The antibody covers a patch of adenylyl-sulfate kinase made of helical segments, a loop rich in aspartates and aromatic residues, and the edge of a strand. All structures and binding changes described here come from computation, not from experiment.

Target sequence: MKILIMGMPETGKSTLANQICLELKAKLLNADQIREKFDDWDFTERGRIRQAYRMRDLAIFCDTKDGYVVCDFICPTPETRKIFNADFTVWVDTKGTDKYDDTNRLFTQPETYDFRVTTKDAQFWTPKICRLIEKTK

Starting antibody variable domains: VH: QVQLQQSAAELARPGASVKMSCKASGYTFTDYLIHWVKQRPGQGLEWIGYILPEFDYAEYNQNFKDKTTLTADKSSSTAYMQLNSLTSEDSAVYYCARNTRNHPLAYWGQGTLVTVSA VL: DIVLTQSPASLAVSLGQRATISCRASESLLYEGENSLNWFQQTPGQPPKLLIYGATNLNSGVPARFSGSGSGTDFSLNIHPMEEDDTAMYFCQQHGILPRTFGGGTKLEIK

Co-folded model of the target and the binder:
Amino acid sequence: MKILIMGMPETGKSTLANQICLELKAKLLNADQIREKFDDWDFTERGRIRQAYRMRDLAIFCDTKDGYVVCDFICPTPETRKIFNADFTVWVDTKGTDKYDDTNRLFTQPETYDFRVTTKDAQFWTPKICRLIEKTK
Amino acid sequence: QVQLQQSAAELARPGASVKMSCKASGYTFTDYLIHWVKQRPGQGLEWIGYILPEFDYAEYNQNFKDKTTLTADKSSSTAYMQLNSLTSEDSAVYYCARNTRNHPLAYWGQGTLVTVSA
Amino acid sequence: DIVLTQSPASLAVSLGQRATISCRASESLLYEGENSLNWFQQTPGQPPKLLIYGATNLNSGVPARFSGSGSGTDFSLNIHPMEEDDTAMYFCQQHGILPRTFGGGTKLEIK
Repeated sequence: MKILIMGMPETGKSTLANQICLELKAKLLNADQIREKFDDWDFTERGRIRQAYRMRDLAIFCDTKDGYVVCDFICPTPETRKIFNADFTVWVDTKGTDKYDDTNRLFTQPETYDFRVTTKDAQFWTPKICRLIEKTK
Repeated sequence: QVQLQQSAAELARPGASVKMSCKASGYTFTDYLIHWVKQRPGQGLEWIGYILPEFDYAEYNQNFKDKTTLTADKSSSTAYMQLNSLTSEDSAVYYCARNTRNHPLAYWGQGTLVTVSA
Repeated sequence: DIVLTQSPASLAVSLGQRATISCRASESLLYEGENSLNWFQQTPGQPPKLLIYGATNLNSGVPARFSGSGSGTDFSLNIHPMEEDDTAMYFCQQHGILPRTFGGGTKLEIK
């Protein structure tokens, strides 16, 4: 099962992704660590599309029949979300930094998601998210 | 110390395929990209693509996507490149090189010469 | 694709003098304060050897007579003083964007 933890930078997304990963005993894929491994820092639309395909393919390689892969990935647009094609989506809808108008234009509110997180409290949200994930498996 | 040891020179006919190897030692094979680079006699260097052995996952220069296949065997710490449908344009030295975070292409193999002749 | 244009294609320099090789990129290689440009030396029958990374940083084990300069689209490799062992081909290479690309090379010889 491929789980997407999406949201703006500095929303507590990585903390939440790590705790969900520990609870599910899942493999973690962090998009920034993957960019570092591939030495690919192209943040244009072309680079974002390539990163979405790369993250999809790596999640498929890590996915086992009965296992989980947690993907910590901004995934900012409907196009990148469609490419990634997660089995379960968590939208981290918490307050991040508001200083970057470019970031606001890039990240669009998802029309579909399986779970929405509204506060920076990973300890509170993790058991709720994991319980829902296991029910949909 | 980091070493990349490449397989011996290949002599092939047009239309054939060759598969060459790049054996890594002195580091954790799965942690770093292996790049492949072509150099024709009297010409410059062309980047073919790279592979991340952790995932056996490769990305290619568009010009080589239908010519080459990159793979990695984690158990032997060896990266492979296969060239298909050989022509005289494929006659070159082929290098493997390791990427580091701050020192791209810092370590190179000795090269594998491929000669394609009728 | 980013095109790297090196000049001159060939250069002859007297022992002890300064050699300067330029590399011009078709797009800026500056990203978040870092230039994604490297310089390589290649002697006949040998693989390329990394000299300079990040436009200006000397790789470990490379003599201090090598230096890199420039930013954005215009870069230079300097060798001073020129020594006999410096007779080789020199290539710039970018890693800011895929595909990775190399300059056409500069042949450096003793005058």

Heavy-chain residues carry the prefix H:, light-chain residues L:, and target residues none. Numbering runs sequentially along each chain. Initially, the heavy chain's CDR-H2 loop lies against Lys37, Phe38, Leu58 and their neighbors, while the light chain meets the loop around Asp39. Each step is compared with the reference, the best design so far.

Problem. Is binding diminished by changing L:Leu98 to Trp and L:Arg100 to Gly, both in CDR-L3?

Solution. Yes, predicted binding falls sharply. The leucine rested against Arg50, and the arginine formed a salt bridge with Asp39 and hydrogen bonds to the backbone of Phe38 and Asp39. The variant cannot be placed reliably, so its contacts are unknown. Glycine cannot replace that charge, and tryptophan may crowd Arg50.

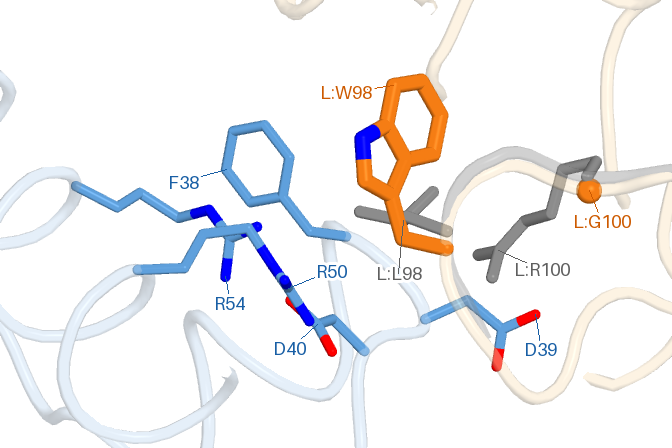
L:Leu98 to Trp and L:Arg100 to Gly, laid onto the earlier pose near Phe38, Asp39 and Arg50, with old side chains gray, new ones orange and target residues blue. In every panel, a dashed line is a polar contact in that particular model; some don't hold up in repeat predictions, and the text doesn't count them.

Problem. Which binds more strongly, the reference or a variant with L:Glu32 to Asp, L:His95 to Ser and L:Arg100 to Lys?

Solution. The reference is predicted to. L:Ser95 and L:Lys100 only graze Asp39, giving up the histidine's hydrogen bond and the arginine's bonds. In CDR-L1, L:Asp32 loses a faint contact with Phe43, and elsewhere H:Tyr57 loses its hydrogen bond to Asp57. Leaving Asp39 without a firm partner plausibly costs binding.

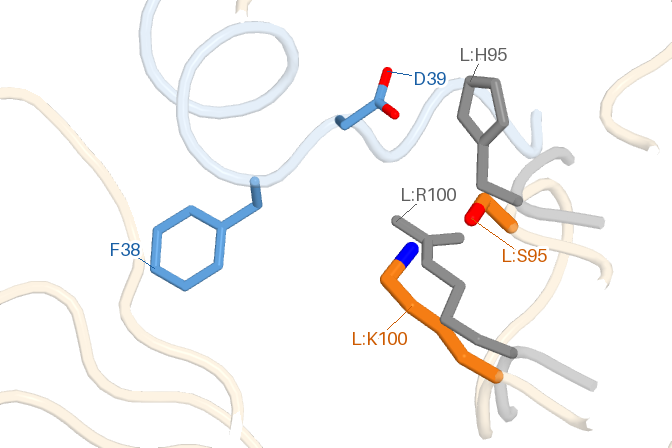
L:Arg100 to Lys and L:His95 to Ser, beside Phe38 and Asp39.

Problem. Does combining H:Glu54 to Asp with L:His95 to Ser help, hurt or do neither?

Solution. It hurts badly in the prediction, and no dependable pose emerges. The glutamate, in CDR-H2, paired with Lys27 and Lys37, and the histidine bonded to Asp39. Shortening both may loosen the two chains' holds at once, though no contacts are available to confirm this.

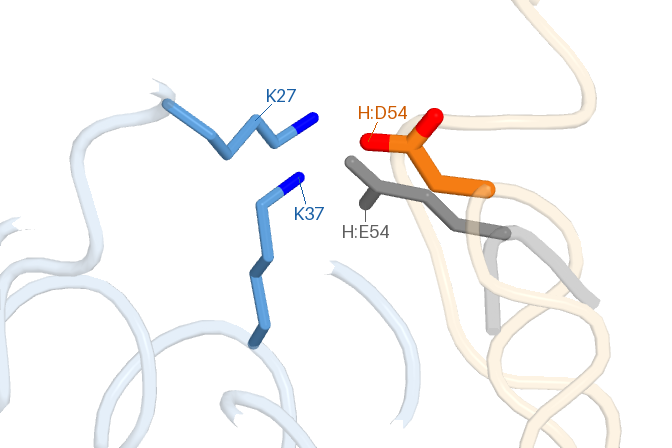
H:Glu54 to Asp, with Lys27 and Lys37.

Problem. How would H:Phe55 to Tyr, L:Ser36 to Arg and L:His95 to Ser change the interaction?

Solution. They are expected to strengthen it, and this variant becomes the reference. H:Tyr55 keeps a ring against the hydrophobic Leu58 and Cys62, trading Leu29 for Phe61. L:Ser36, in CDR-L1, had no lasting contact, but arginine reaches Asp39 for a salt bridge and lies against Trp41. That may compensate for L:Ser95, which again only brushes Asp39. L:Glu32 also settles against Phe43, and L:Ile97 against Asp42.

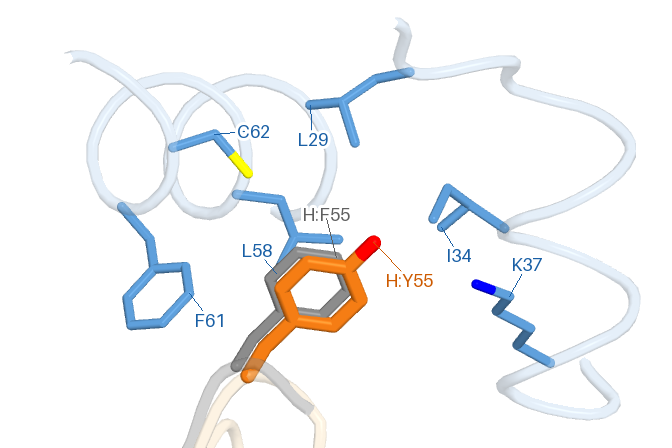
H:Phe55 to Tyr, among Leu29, Ile34, Leu58, Phe61 and Cys62.

Problem. Rank H:Leu52 to Phe plus H:Tyr55 to Trp against the reference.

Solution. The reference is computed to bind far more strongly. H:Phe52 meets Lys37 and Phe38, as leucine did, while H:Trp55 gains Leu29 and Ile34 but leaves Phe61. The H:Glu54 bridge to Lys37 and the H:Tyr57 bond to Asp57 disappear, suggesting that the added bulk shifts CDR-H2.

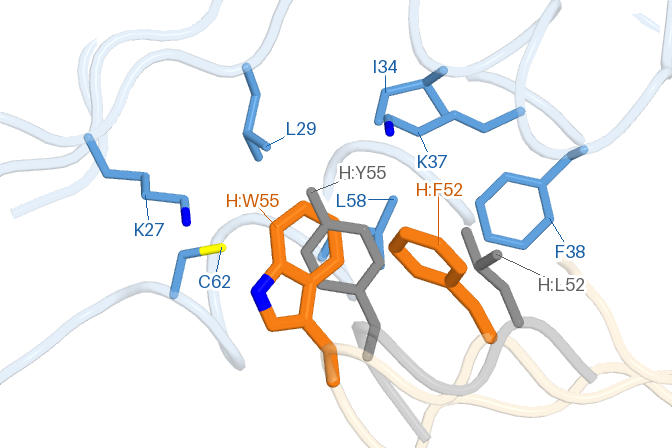
H:Tyr55 to Trp and H:Leu52 to Phe, near Leu29, Ile34, Lys37, Phe38 and Leu58.

Problem. Rate H:Leu52 to Tyr with H:Tyr55 to Leu: helpful, harmful or neutral?

Solution. Very harmful to predicted binding. H:Tyr52 retains Lys37 and Phe38, but H:Leu55 keeps only Phe61 and Cys62, losing Leu58. The same bonds to Lys37 and Asp57 vanish, although L:Arg100 gains one to the Phe38 backbone. A ring at H:52 is common to both steps and may be the disruption.

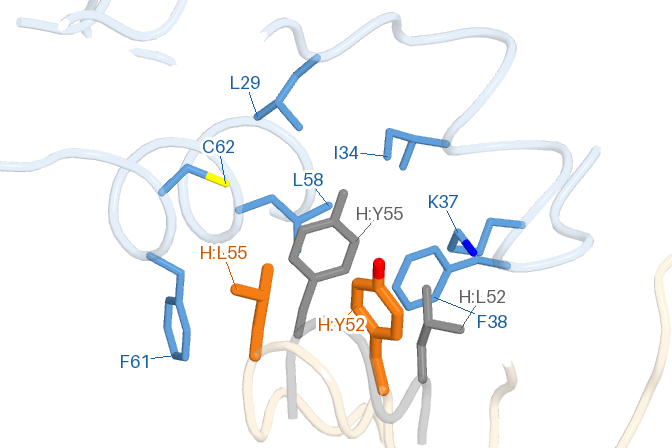
H:Tyr55 to Leu and H:Leu52 to Tyr, near Lys37, Phe38, Leu58, Phe61 and Cys62.

Problem. What would H:Glu54 to Tyr and L:Tyr31 to Leu do to the interaction?

Solution. They would likely leave predicted binding about the same, so the reference stays. The salt bridge to Lys37 goes, as does the light-chain tyrosine's slight touch on Trp41, and neither replacement makes a stable contact. That bridge therefore seems dispensable here, and its loss alone probably does not explain the earlier declines.

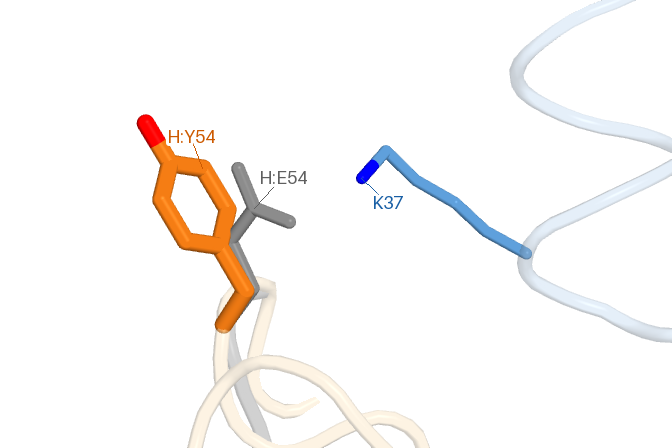
H:Glu54 to Tyr, with Lys37.

Problem. Is binding diminished by H:Tyr57 to His together with L:Gly96 to Lys?

Solution. No, it is predicted to be enhanced, giving a new reference. The smaller histidine ring still lies against Phe38, Arg54, Asp57 and Leu58, without tyrosine's hydrogen bond to Asp57. L:Gly96 merely skimmed Trp41 and Asp42, whereas L:Lys96 forms a backbone-to-backbone hydrogen bond with Trp41, perhaps through a better-seated CDR-L3. The framework residue L:Asp1 gains a salt bridge to Arg46, and L:Tyr31 replaces L:Glu32 against Phe43. Either substitution could be responsible.

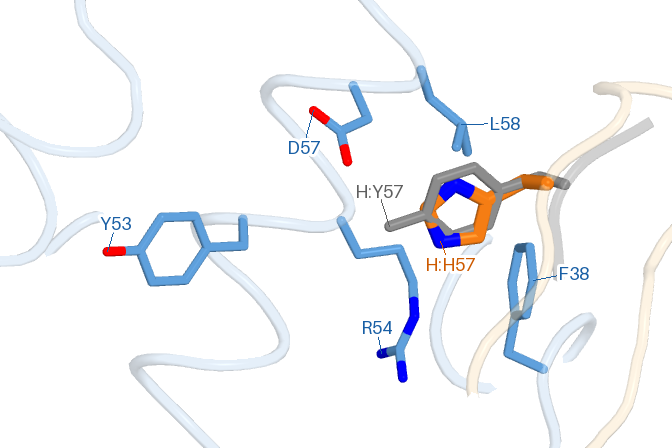
H:Tyr57 to His, among Phe38, Arg54, Asp57 and Leu58.

Problem. Do H:Tyr55 to Val and L:Arg36 to Phe help, hurt or make no difference?

Solution. They hurt modelled binding greatly. In this reference, H:Tyr55 spans Leu29, Ile34, Leu58, Phe61 and Cys62, whereas valine reaches only Leu58 and Phe61. L:Phe36 rests on Trp41 but cannot pair with Asp39. Both the underfilled hydrophobic patch and the missing charge are likely contributors.

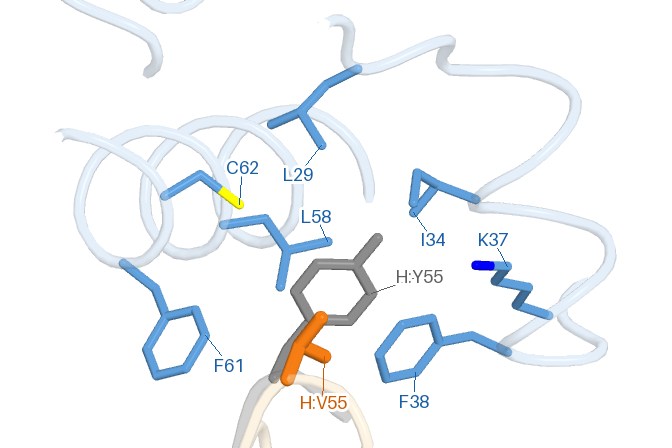
H:Tyr55 to Val, facing Leu29, Ile34, Leu58, Phe61 and Cys62.

Problem. How would H:Tyr55 to Leu and H:Asp56 to Phe alter the interaction?

Solution. They would weaken it greatly, by prediction. H:Leu55 contacts just Phe38 and Leu58. H:Phe56 presses on Phe61, which aspartate hardly touched, and H:Glu59 no longer sits close to the like-charged Asp40. Those apparent gains seem insufficient to replace the tyrosine's broad coverage.

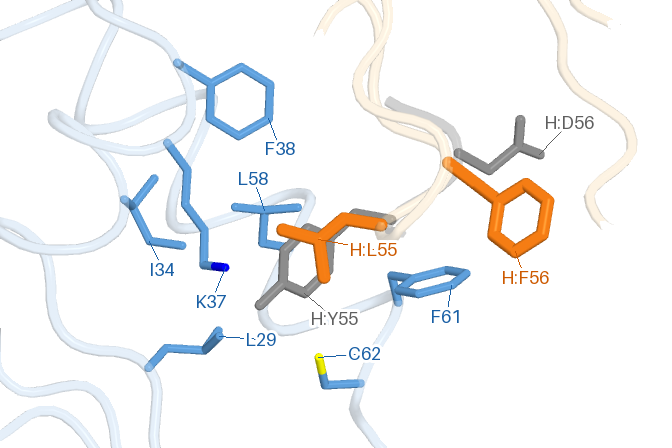
H:Tyr55 to Leu and H:Asp56 to Phe, near Phe38, Leu58 and Phe61.

Problem. Is binding reduced by H:Tyr55 to Asp, H:Asp56 to Ile and L:Arg36 to His?

Solution. Yes, the computed drop is large. H:Asp55 retains only Leu58, and its charge is a poor match for that oily surface. H:Ile56 loses the slight contact with Phe61. L:His36, shorter than arginine and mostly uncharged, gives up Asp39 and just grazes Trp41.

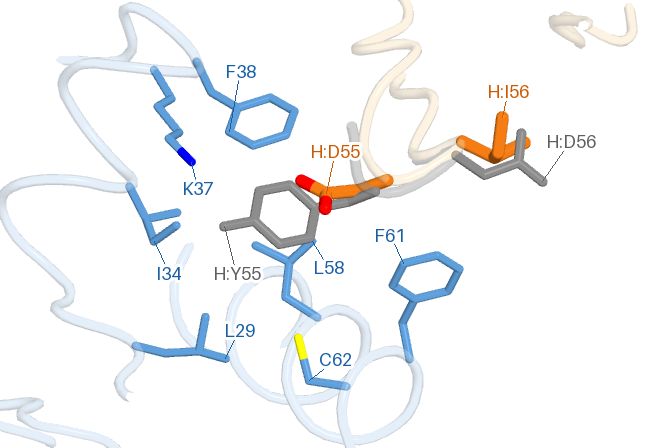
H:Tyr55 to Asp and H:Asp56 to Ile, near Leu29, Ile34, Leu58 and Phe61.

Problem. Rank L:Leu37 to Phe plus L:Arg100 to Lys against the reference.

Solution. The variant appears stronger in the model and becomes the reference. Unlike in the second step, L:Lys100 preserves arginine's salt bridge and backbone hydrogen bond with Asp39, so its fit seems to depend on its surroundings. Neither residue at L:37 holds a contact with the target, though neighboring L:Arg36 regains Trp41. The contacts explain little of this gain.

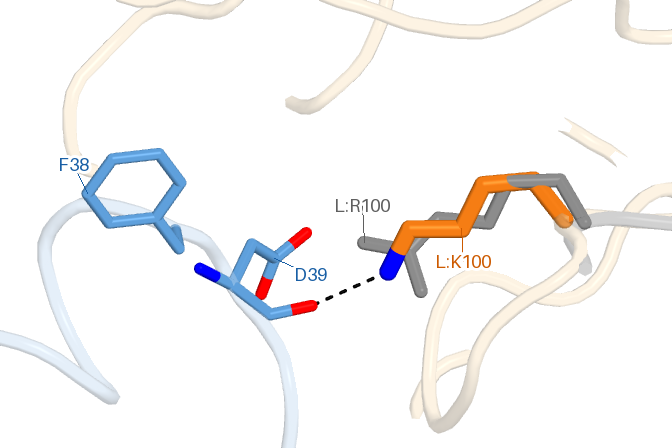
L:Arg100 to Lys, beside Phe38 and Asp39.

Problem. What effect would H:Asp56 to Asn, H:His57 to Tyr and H:Leu105 to Met have?

Solution. They are predicted to weaken binding. H:Asp56 now rests on Phe61, and asparagine loses that contact. H:Tyr57 keeps histidine's neighbors and restores the bond to Asp57, while H:Asn99 gains one to Asp39. Position H:105, in CDR-H3, stays off the target. Extra hydrogen bonds are no guarantee of improvement, and the cause remains unclear.

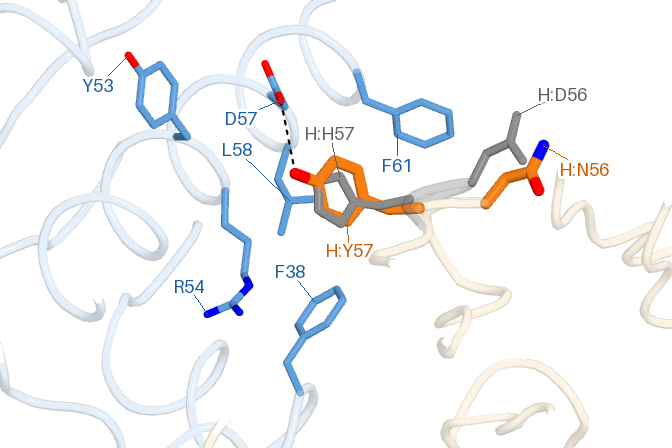
H:His57 to Tyr and H:Asp56 to Asn, near Phe38, Arg54, Asp57, Leu58 and Phe61.

Problem. Rate H:Leu52 to Tyr, H:Asp56 to Tyr and L:Lys100 to Tyr together: helpful, harmful or neutral?

Solution. Severely harmful, according to the prediction. H:Tyr52 keeps Lys37 and Phe38, and H:Tyr56 keeps Phe61, but L:Tyr100 only skims Phe38 and Asp39, forfeiting lysine's bonds. H:Tyr50 swaps its hydrogen bond from the Phe38 backbone to Arg54, and H:Asp31 gains a backbone bond with Lys37. H:Glu54 loses Lys37 and H:Tyr55 loses Ile34. Lost charge and a displaced CDR-H2 probably both matter.

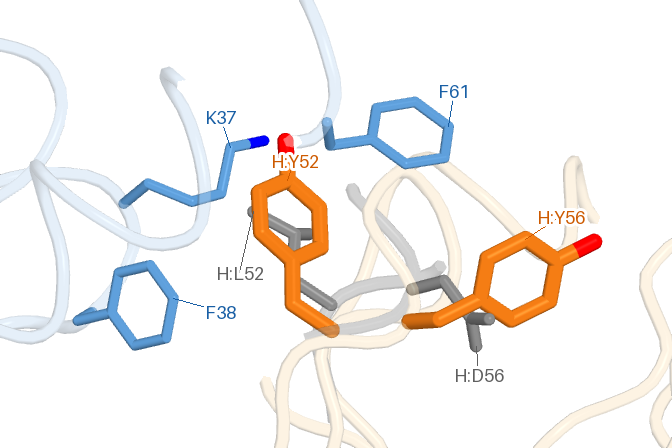
H:Leu52 to Tyr and H:Asp56 to Tyr, with Lys37, Phe38 and Phe61.

The best design comes from the twelfth step. It carries H:Tyr55, H:His57, L:Arg36, L:Phe37, L:Ser95, L:Lys96 and L:Lys100, has a confidently modelled interface, and is predicted to bind far better than the start.

Final sequences: VH: QVQLQQSAAELARPGASVKMSCKASGYTFTDYLIHWVKQRPGQGLEWIGYILPEYDHAEYNQNFKDKTTLTADKSSSTAYMQLNSLTSEDSAVYYCARNTRNHPLAYWGQGTLVTVSA VL: DIVLTQSPASLAVSLGQRATISCRASESLLYEGENRFNWFQQTPGQPPKLLIYGATNLNSGVPARFSGSGSGTDFSLNIHPMEEDDTAMYFCQQSKILPKTFGGGTKLEIK

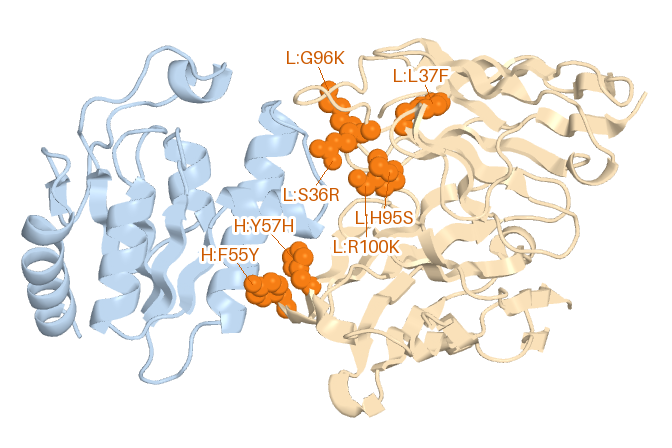
The whole final complex, with the target pale blue, the antibody pale orange and side chains that differ from the start as orange spheres.

Although every substitution came in combination, the predictions favor a consistent pattern. The hydrophobic patch around Leu58, Phe61 and Cys62 suits a single aromatic ring at H:55, preferably tyrosine. Phe38 is enclosed by H:Leu33, H:Tyr50, H:Leu52 and H:His57. Asp39 wants long, positive side chains at L:36 and L:100, with L:Lys96 bonding to the nearby Trp41 backbone. The predictions disfavor aromatic rings at H:52, smaller residues or tryptophan at H:55, replacing H:Asp56, and removing either positive charge beside Asp39.